Q: The target is a UPF0033 domain-containing protein from unclassified Pelagibacteraceae: MKKKEIKHLDTKGYECPIPVLKTKKYIKNLEKNSIIHIESDDKLSEYDFKNFCNENNYNLLSVNKINNIIHIKIKI

The starting binder is this nanobody, numbered sequentially along its chain: QLQLVESGGGLVQAGGSMRLSCAASGTTIDPYSGWHRQAPGKQRELVAKIYLGNIYYDDSVKGRFTISRDNTKNTVYLQMNSLKVEDTAVYYCAALDSYDSEEHYWGQGTQVTVSS

The predicted pose of the binder on its target:
């Protein structure tokens, strides 16, 4: 059985809501159940991605803040 | 092409109310509208935003400020009640011109001064 690759998206340098908009565009052509790792340095990203996942019924797998970088994992 | 013009600022006593308007022309502001402020000597901070129907308020303004949008006038508002001296700042309207935008459009700002 083929293991799903974690997709990565770097949105550092963008202010809200641009990280979520770029993620929405990135997800557009991905298969269901794909896992995406997003990097953001926007202070509101945890709030924005929680709302984004709730609205789209995506699974918010984790949110970790490391050195002012917010690392978000989503399963779509 | 997207142009934003803020209005409604001025001098108000603490405890008072004020309504800011941001009229947009050129295109709609559907994906994002927000109000930011910059007090003297501080960095610009987000006050309130509307993103695809979701509304956010900074903790310092929750319960006192209300953001709203009138799509027929392509205008976003900030109703500010129970104003405090620390709300004194230049208030800026921000918006995006598309879902693919990588930069915010900004108005020139409107001064809000709250006297004690």
């Amino acid at each position: 059985m083929k293991k799903k690759e974690i997709k990565h998206l770097d949105t550092k340098g963008y202010e809200c809501p641009i990280p979520v908009l770029k993620t929405k565009k990135y997800i557009k052509n991905l298969e269901k159940n794909s896992i995406i790792h997003i990097e953001s340095d926007d202070k509101l990203s945890e709030y924005d991605f929680k709302n984004f996942c709730n609205e789209n019924n995506y699974n918010l797998l984790s949110v970790n803040k490391i050195n002012n970088i917010i690392h978000i994992k989503i399963k779509i | 092409q997207l142009q934003l013009v803020e209005s409604g600022g001025g001098l108000v006593q603490a405890g008072g109310s004020m309504r800011l308007s941001c009229a947009a022309s050129g295109t709609t502001i559907d994906p994002y509208s927000g109000w930011h402020r910059q007090a003297p000597g501080k960095q610009r901070e987000l006050v309130a935003k509307i993103y695809l129907g979701n509304i956010y308020y900074d903790d310092s303004v929750k319960g006192r400020f209300t953001i709203s949008r009138d799509n027929t006038k392509n205008t976003v508002y900030l109703q500010m009640n129970s104003l405090k001296v620390e709300d004194t700042a230049v208030y800026y309207c921000a918006a995006l011109d598309s879902y693919d935008s990588e930069e915010h459009y900004w108005g020139q700002g409107t001064q809000v001064t709250v006297s004690s």

A: Every structure and binding outcome here comes from computation rather than experiment.

Q: Does the binder's E103->Y variant bind the target more tightly than the starting design?

A: No, predicted binding is far weaker. Binder E103 only grazes target I18, yet with tyrosine there the complex cannot be modelled reliably. So slight a contact does not explain the loss. The starting design remains the incumbent.

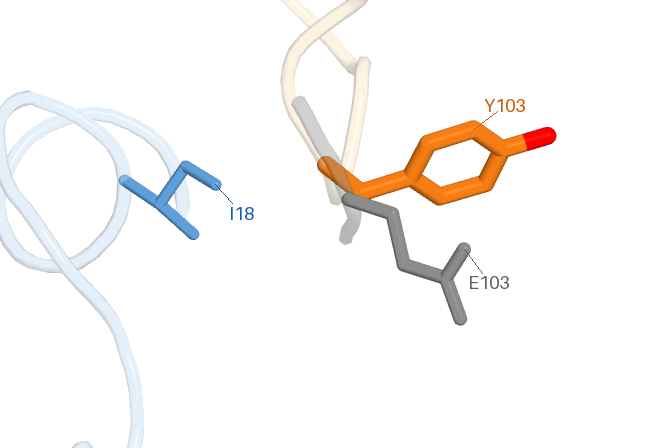
Binder E103->Y beside target I18, with the old side chain in gray, the new one in orange and the target in blue. Dashes in these pictures mark polar contacts in a single prediction; a bond that most other predictions lack is treated as absent in the text.

Q: Does K49->D make this binder stickier to the target?

A: No, it is predicted to be much less sticky. K49, in the binder's CDR2, rests against target C16 and forms a salt bridge with target D48. With aspartate, no dependable binding arrangement emerges, probably because the charge reversal puts two acids face to face. K49 stays.

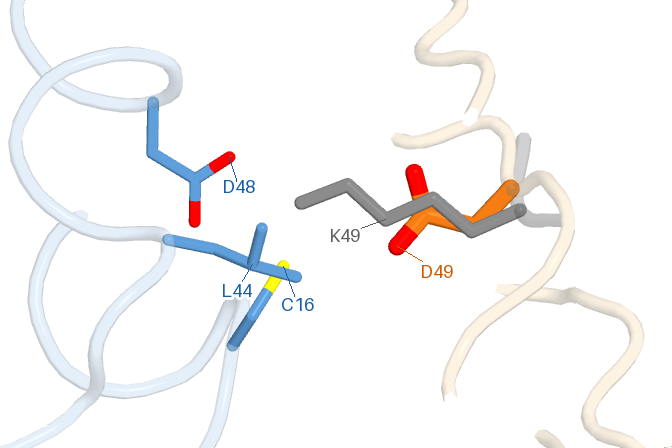
Binder K49->D with target C16, L44 and D48.

Q: Is D100->T an upgrade over the incumbent?

A: No, it's a large predicted downgrade. D100, in the binder's CDR3, pairs with K25 on a target helix, while the threonine variant has no trustworthy placement on the target. A neutral side chain cannot replace that salt bridge, which suggests the negative charge matters. D100 is kept.

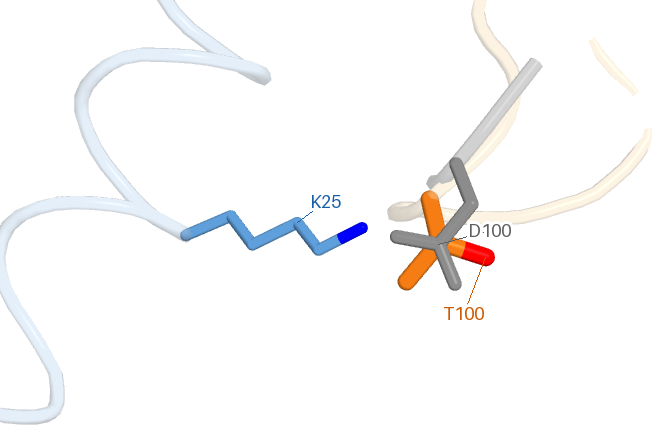
Binder D100->T beside target K25.

Q: If Y51->F/Y99->E went into the binder, would the complex be more or less stable?

A: More stable, as modelled, and this variant becomes the incumbent. In CDR2, phenylalanine keeps tyrosine's contacts with target P17, V20 and L21, a nonpolar patch with little obvious use for a hydroxyl. In CDR3, Y99 only skims target L21, whereas glutamate lies against it and adds a salt bridge to target K24. Both changes make chemical sense, but they arrive together, so neither can take the credit.

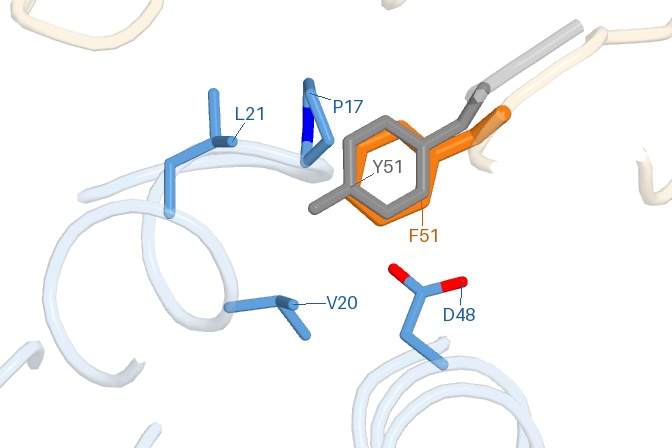
Binder Y51->F among target P17, V20, L21 and D48.

Q: Predict the effect of S101->L/E103->V on complex formation.

A: It is predicted to be strongly disfavored, so the incumbent stands. Both CDR3 positions have only glancing contact with target I18 before and after, and the new leucine also brushes target L21. Elsewhere, binder L96 trades target I18 for L21, binder E99 stops resting on L21, and framework L46 leaves target L44. The two nonpolar replacements may rearrange the loop, though their effects cannot be separated.

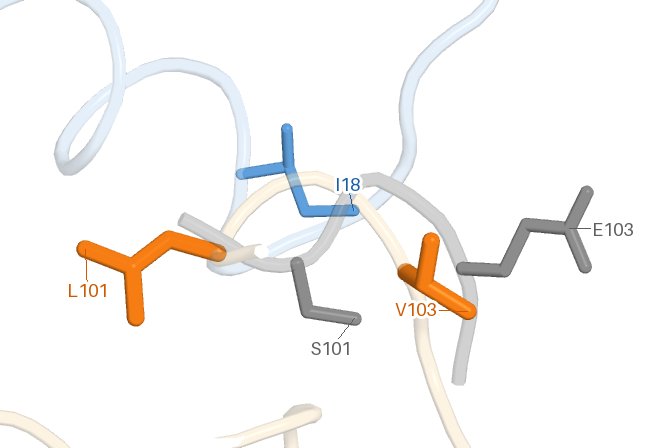
Binder S101->L/E103->V near target I18.

Q: Tell me if Y56->W compromises binding.

A: It doesn't; it strengthens predicted binding and is carried forward. Either ring at this CDR2 position lies against target L44 and Y47, and the broader tryptophan may cover them more fully. The gain comes even though binder L46 loses contact with target L44 and binder E102 loses its hydrogen bond to target Y14.

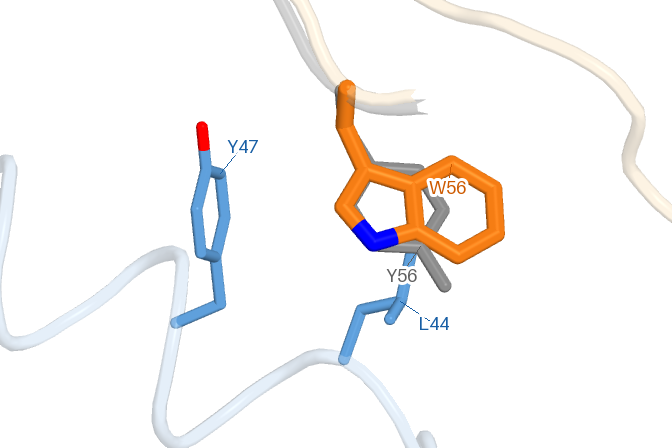
Binder Y56->W against target L44 and Y47.

Q: Does the I55->M variant bind more tightly than the incumbent?

A: No, computed binding is essentially unchanged, and I55 stays. Both residues at this CDR2 position make a backbone hydrogen bond with target Y47. That bond does not depend directly on the binder's side chain, which probably explains the tolerance.

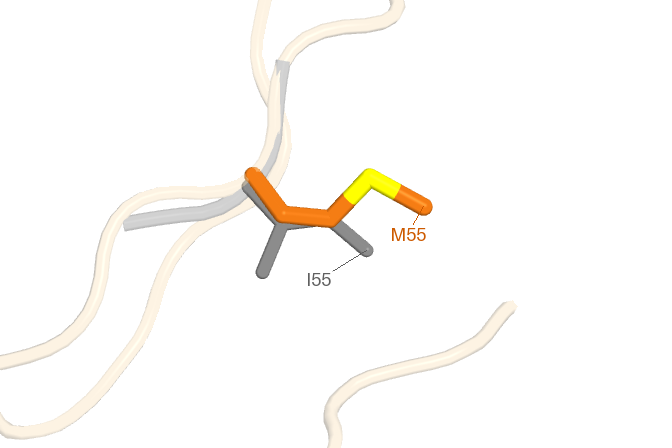
Close-up of binder I55->M.

Q: Does P31->N make the binder stickier?

A: Yes, it is predicted to be stickier, and N31 joins the incumbent. The CDR1 proline sits against target L21, while asparagine has no lasting contact with the target. Meanwhile, binder E102 regains its hydrogen bond to target Y14. Removing proline's backbone constraint may let the binder settle better, but the local contacts alone don't explain the gain.

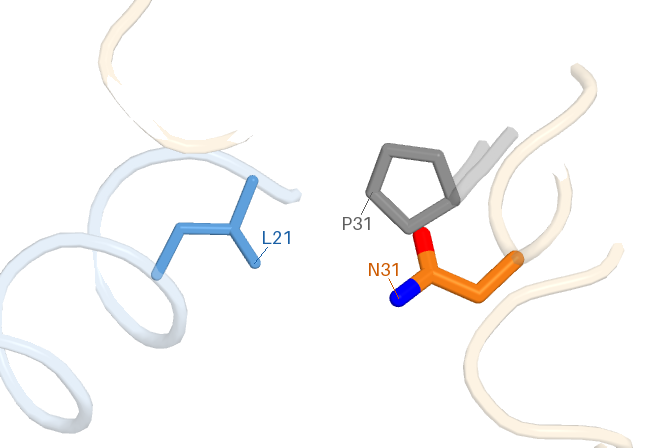
Binder P31->N near target L21.

Q: Is K49->Y an upgrade for binding?

A: No, it's a predicted downgrade, so lysine remains. In the incumbent, binder K49 touches target C16 and L44 and pairs with target D48. Tyrosine keeps the first two contacts and both touches and hydrogen-bonds to D48, while binder F51 loses its contact with that aspartate. A neutral hydrogen bond seems an incomplete replacement for the salt bridge.

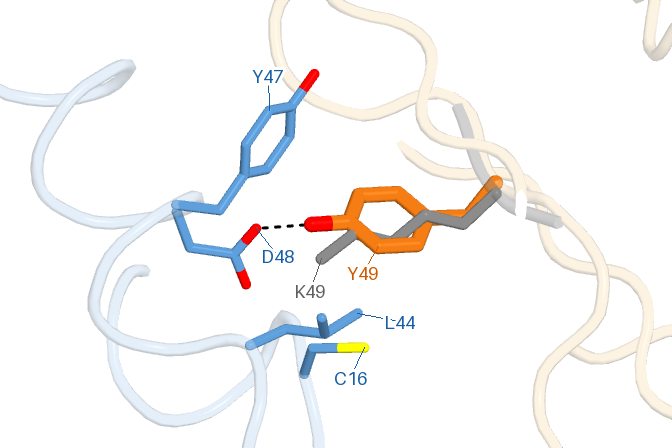
Binder K49->Y with target C16, L44, Y47 and D48.

Q: With Y32->I/K49->F in the binder, would the complex be more or less stable?

A: Far less stable, by prediction, and neither substitution is kept. Y32, in CDR1, covers C16 and P17 in a target loop, whereas isoleucine makes no sustained contact. Binder F49 touches target C16, P17 and L44 but cannot form the salt bridge to D48. Binder F51 also loses target V20 and D48, and binder E99 loses target L21. The missing ring at 32 and the missing charge at 49 could both contribute.

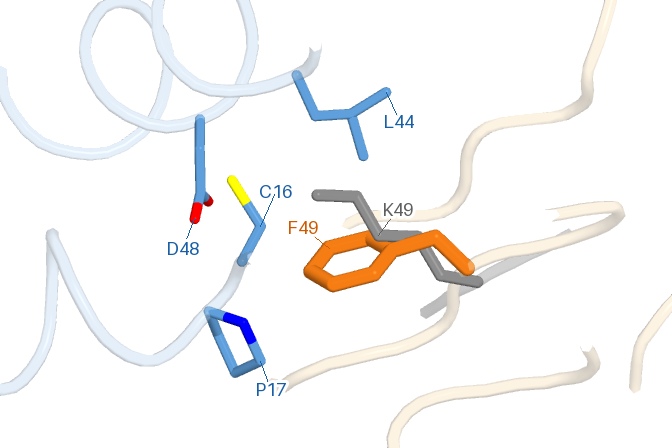
Binder K49->F with target C16, P17, L44 and D48.

Q: What is the predicted effect of Y32->M/E103->V on complex formation?

A: Formation is expected to be strongly disfavored, leaving the incumbent in place. Binder Y32 lies against target C16 and P17, and binder E103 just reaches target I18. The variant cannot be placed with confidence, so its contacts are unknown. Both positions also change in other poorly ranked variants, and either could be responsible.

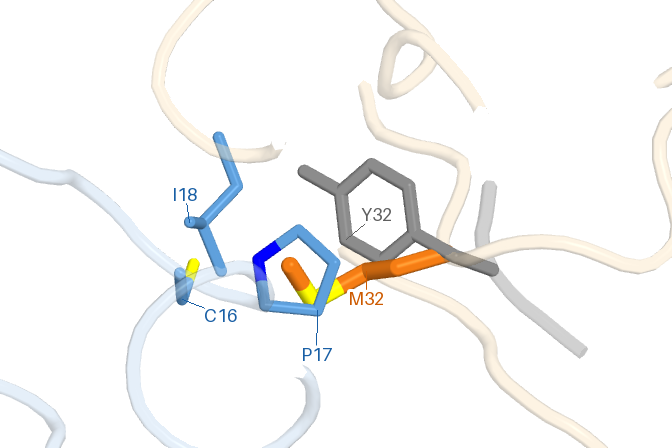
Binder Y32->M, with the variant laid onto the earlier design's pose, near target C16, P17 and I18.

Q: Tell me whether F51->V compromises binding.

A: Yes, predicted binding is severely compromised, and F51 is retained. Its ring spans target P17, V20, L21 and D48, while valine reaches only P17. Binder L52 picks up contact with target L21 as binder E99 loses it. Valine is also nonpolar, so this patch appears to need the reach of a larger side chain.

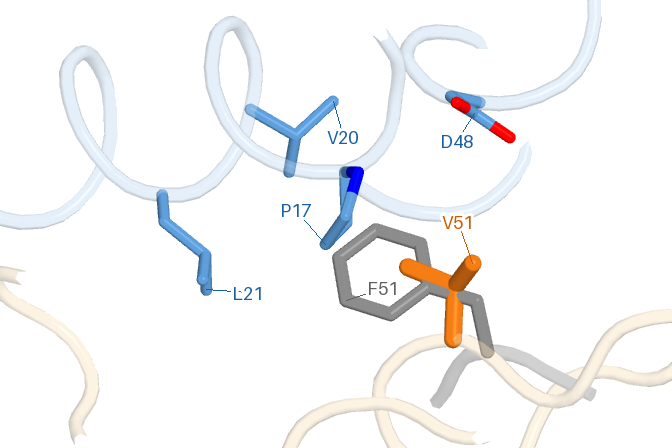
Binder F51->V among target P17, V20, L21 and D48.

Q: Does the W56->I/E99->W variant hold the target more tightly than the incumbent?

A: No, modelled binding is far weaker, and the incumbent is unchanged. Isoleucine at 56 keeps target Y47 but loses L44. Tryptophan at 99 keeps target L21 but gives up the salt bridge to K24. Other polar links disappear too: binder I55 to target Y47, binder D100 to target K25, and binder E102 to target Y14. This pair alone cannot show which substitution matters more.

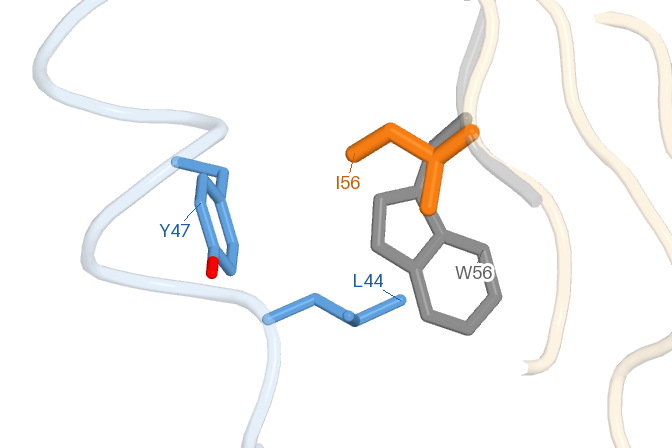
Binder W56->I beside target L44 and Y47.

Q: Does E99->W by itself make the binder stickier?

A: No, it is predicted to be less sticky, so E99 stays. Tryptophan still leans on target L21, but the salt bridge to target K24 is gone, which probably accounts for the drop. The loss is smaller than with W56->I/E99->W, suggesting that shrinking binder residue 56 does harm of its own in that pair.

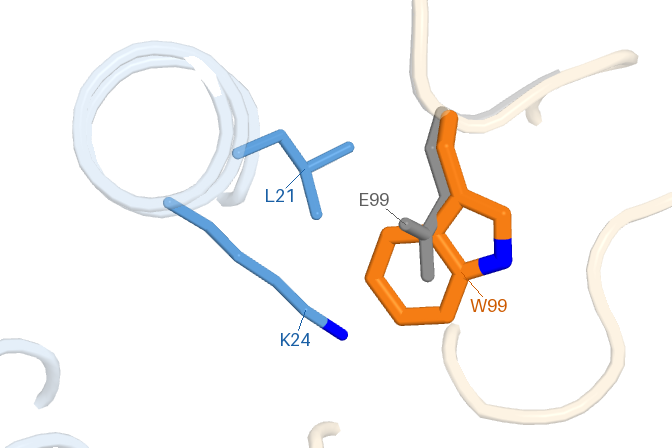
Binder E99->W with target L21 and K24.

Q: Is E99->V an upgrade over the incumbent?

A: No, it's a computed downgrade and is not adopted. Valine only brushes target L21 and offers no charge to target K24, and binder E102 loses its hydrogen bond to target Y14. Large and small nonpolar residues both fall short here, which points to glutamate's charge as the useful feature.

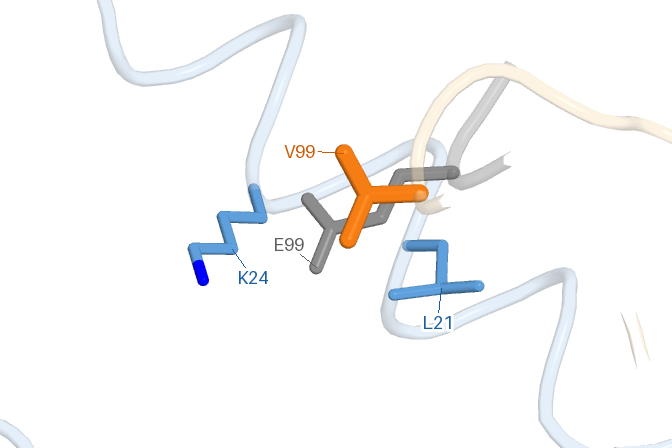
Binder E99->V with target L21 and K24.

Q: If E99->T went in, would the complex be more or less stable?

A: Less stable, as modelled, and the incumbent holds. Glutamate reaches target L21 and K24, but threonine keeps no consistent target contact. Binder D100 also loses its salt bridge to target K25, and binder E102 lets go of target Y14. A short, neutral polar group apparently cannot stand in for the acid either.

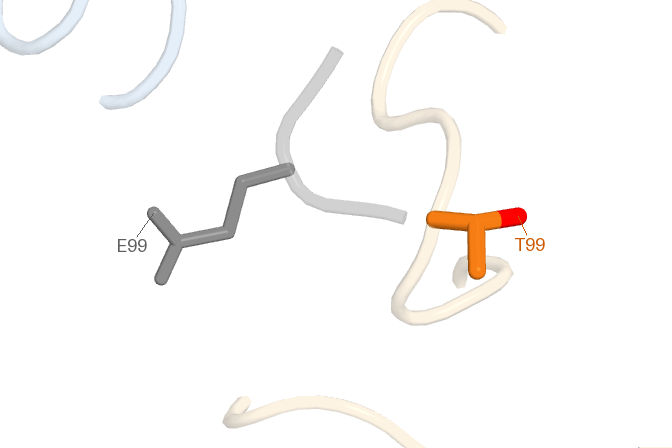
Binder E99->T, with the old binder laid onto the new pose.

Q: Which design ranks best overall?

A: The one carrying P31->N/Y51->F/Y56->W/Y99->E. Its predicted binding is far better than the starting design's, and its interface is modelled with confidence: QLQLVESGGGLVQAGGSMRLSCAASGTTIDNYSGWHRQAPGKQRELVAKIFLGNIWYDDSVKGRFTISRDNTKNTVYLQMNSLKVEDTAVYYCAALDSEDSEEHYWGQGTQVTVSS

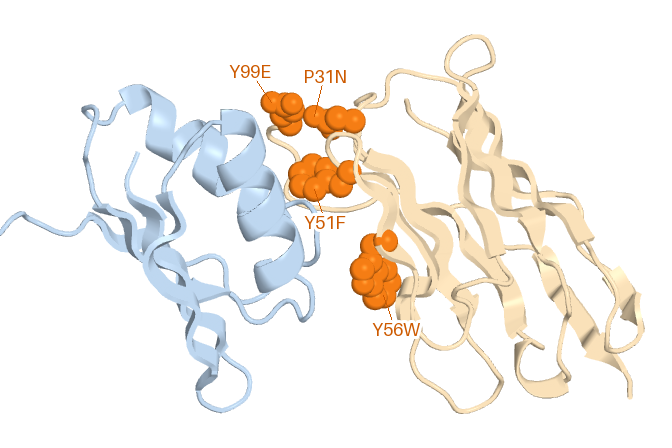
The whole final complex, with the target in pale blue, the binder in pale orange and the side chains that differ from the start as orange spheres.

Q: What does this target want from a binder?

A: The predictions favor aromatic cover for its nonpolar patches, flanked by matching charges. That means binder F51 over target P17, V20 and L21, and binder W56 over target L44 and Y47. Binder Y32 over target C16 and P17 probably belongs with them, though it only changes in paired substitutions.

For charge, they favor lysine at binder 49 facing target D48, and acids at binder 99 and 100 facing target K24 and K25. Binder E102 adds a salt bridge to target K22 and a hydrogen bond to Y14, while binder L96 and H104 meet the target stretch from E15 to I18, although none of these three is varied. Asparagine is preferred to proline at binder 31, and binder 55 accepts isoleucine or methionine.

The predictions argue against shrinking the rings at binder 51 and 56, and against removing or reversing the paired charges. They also favor leaving binder E103 alone: despite its slight contact, every variant that replaces it ranks far lower.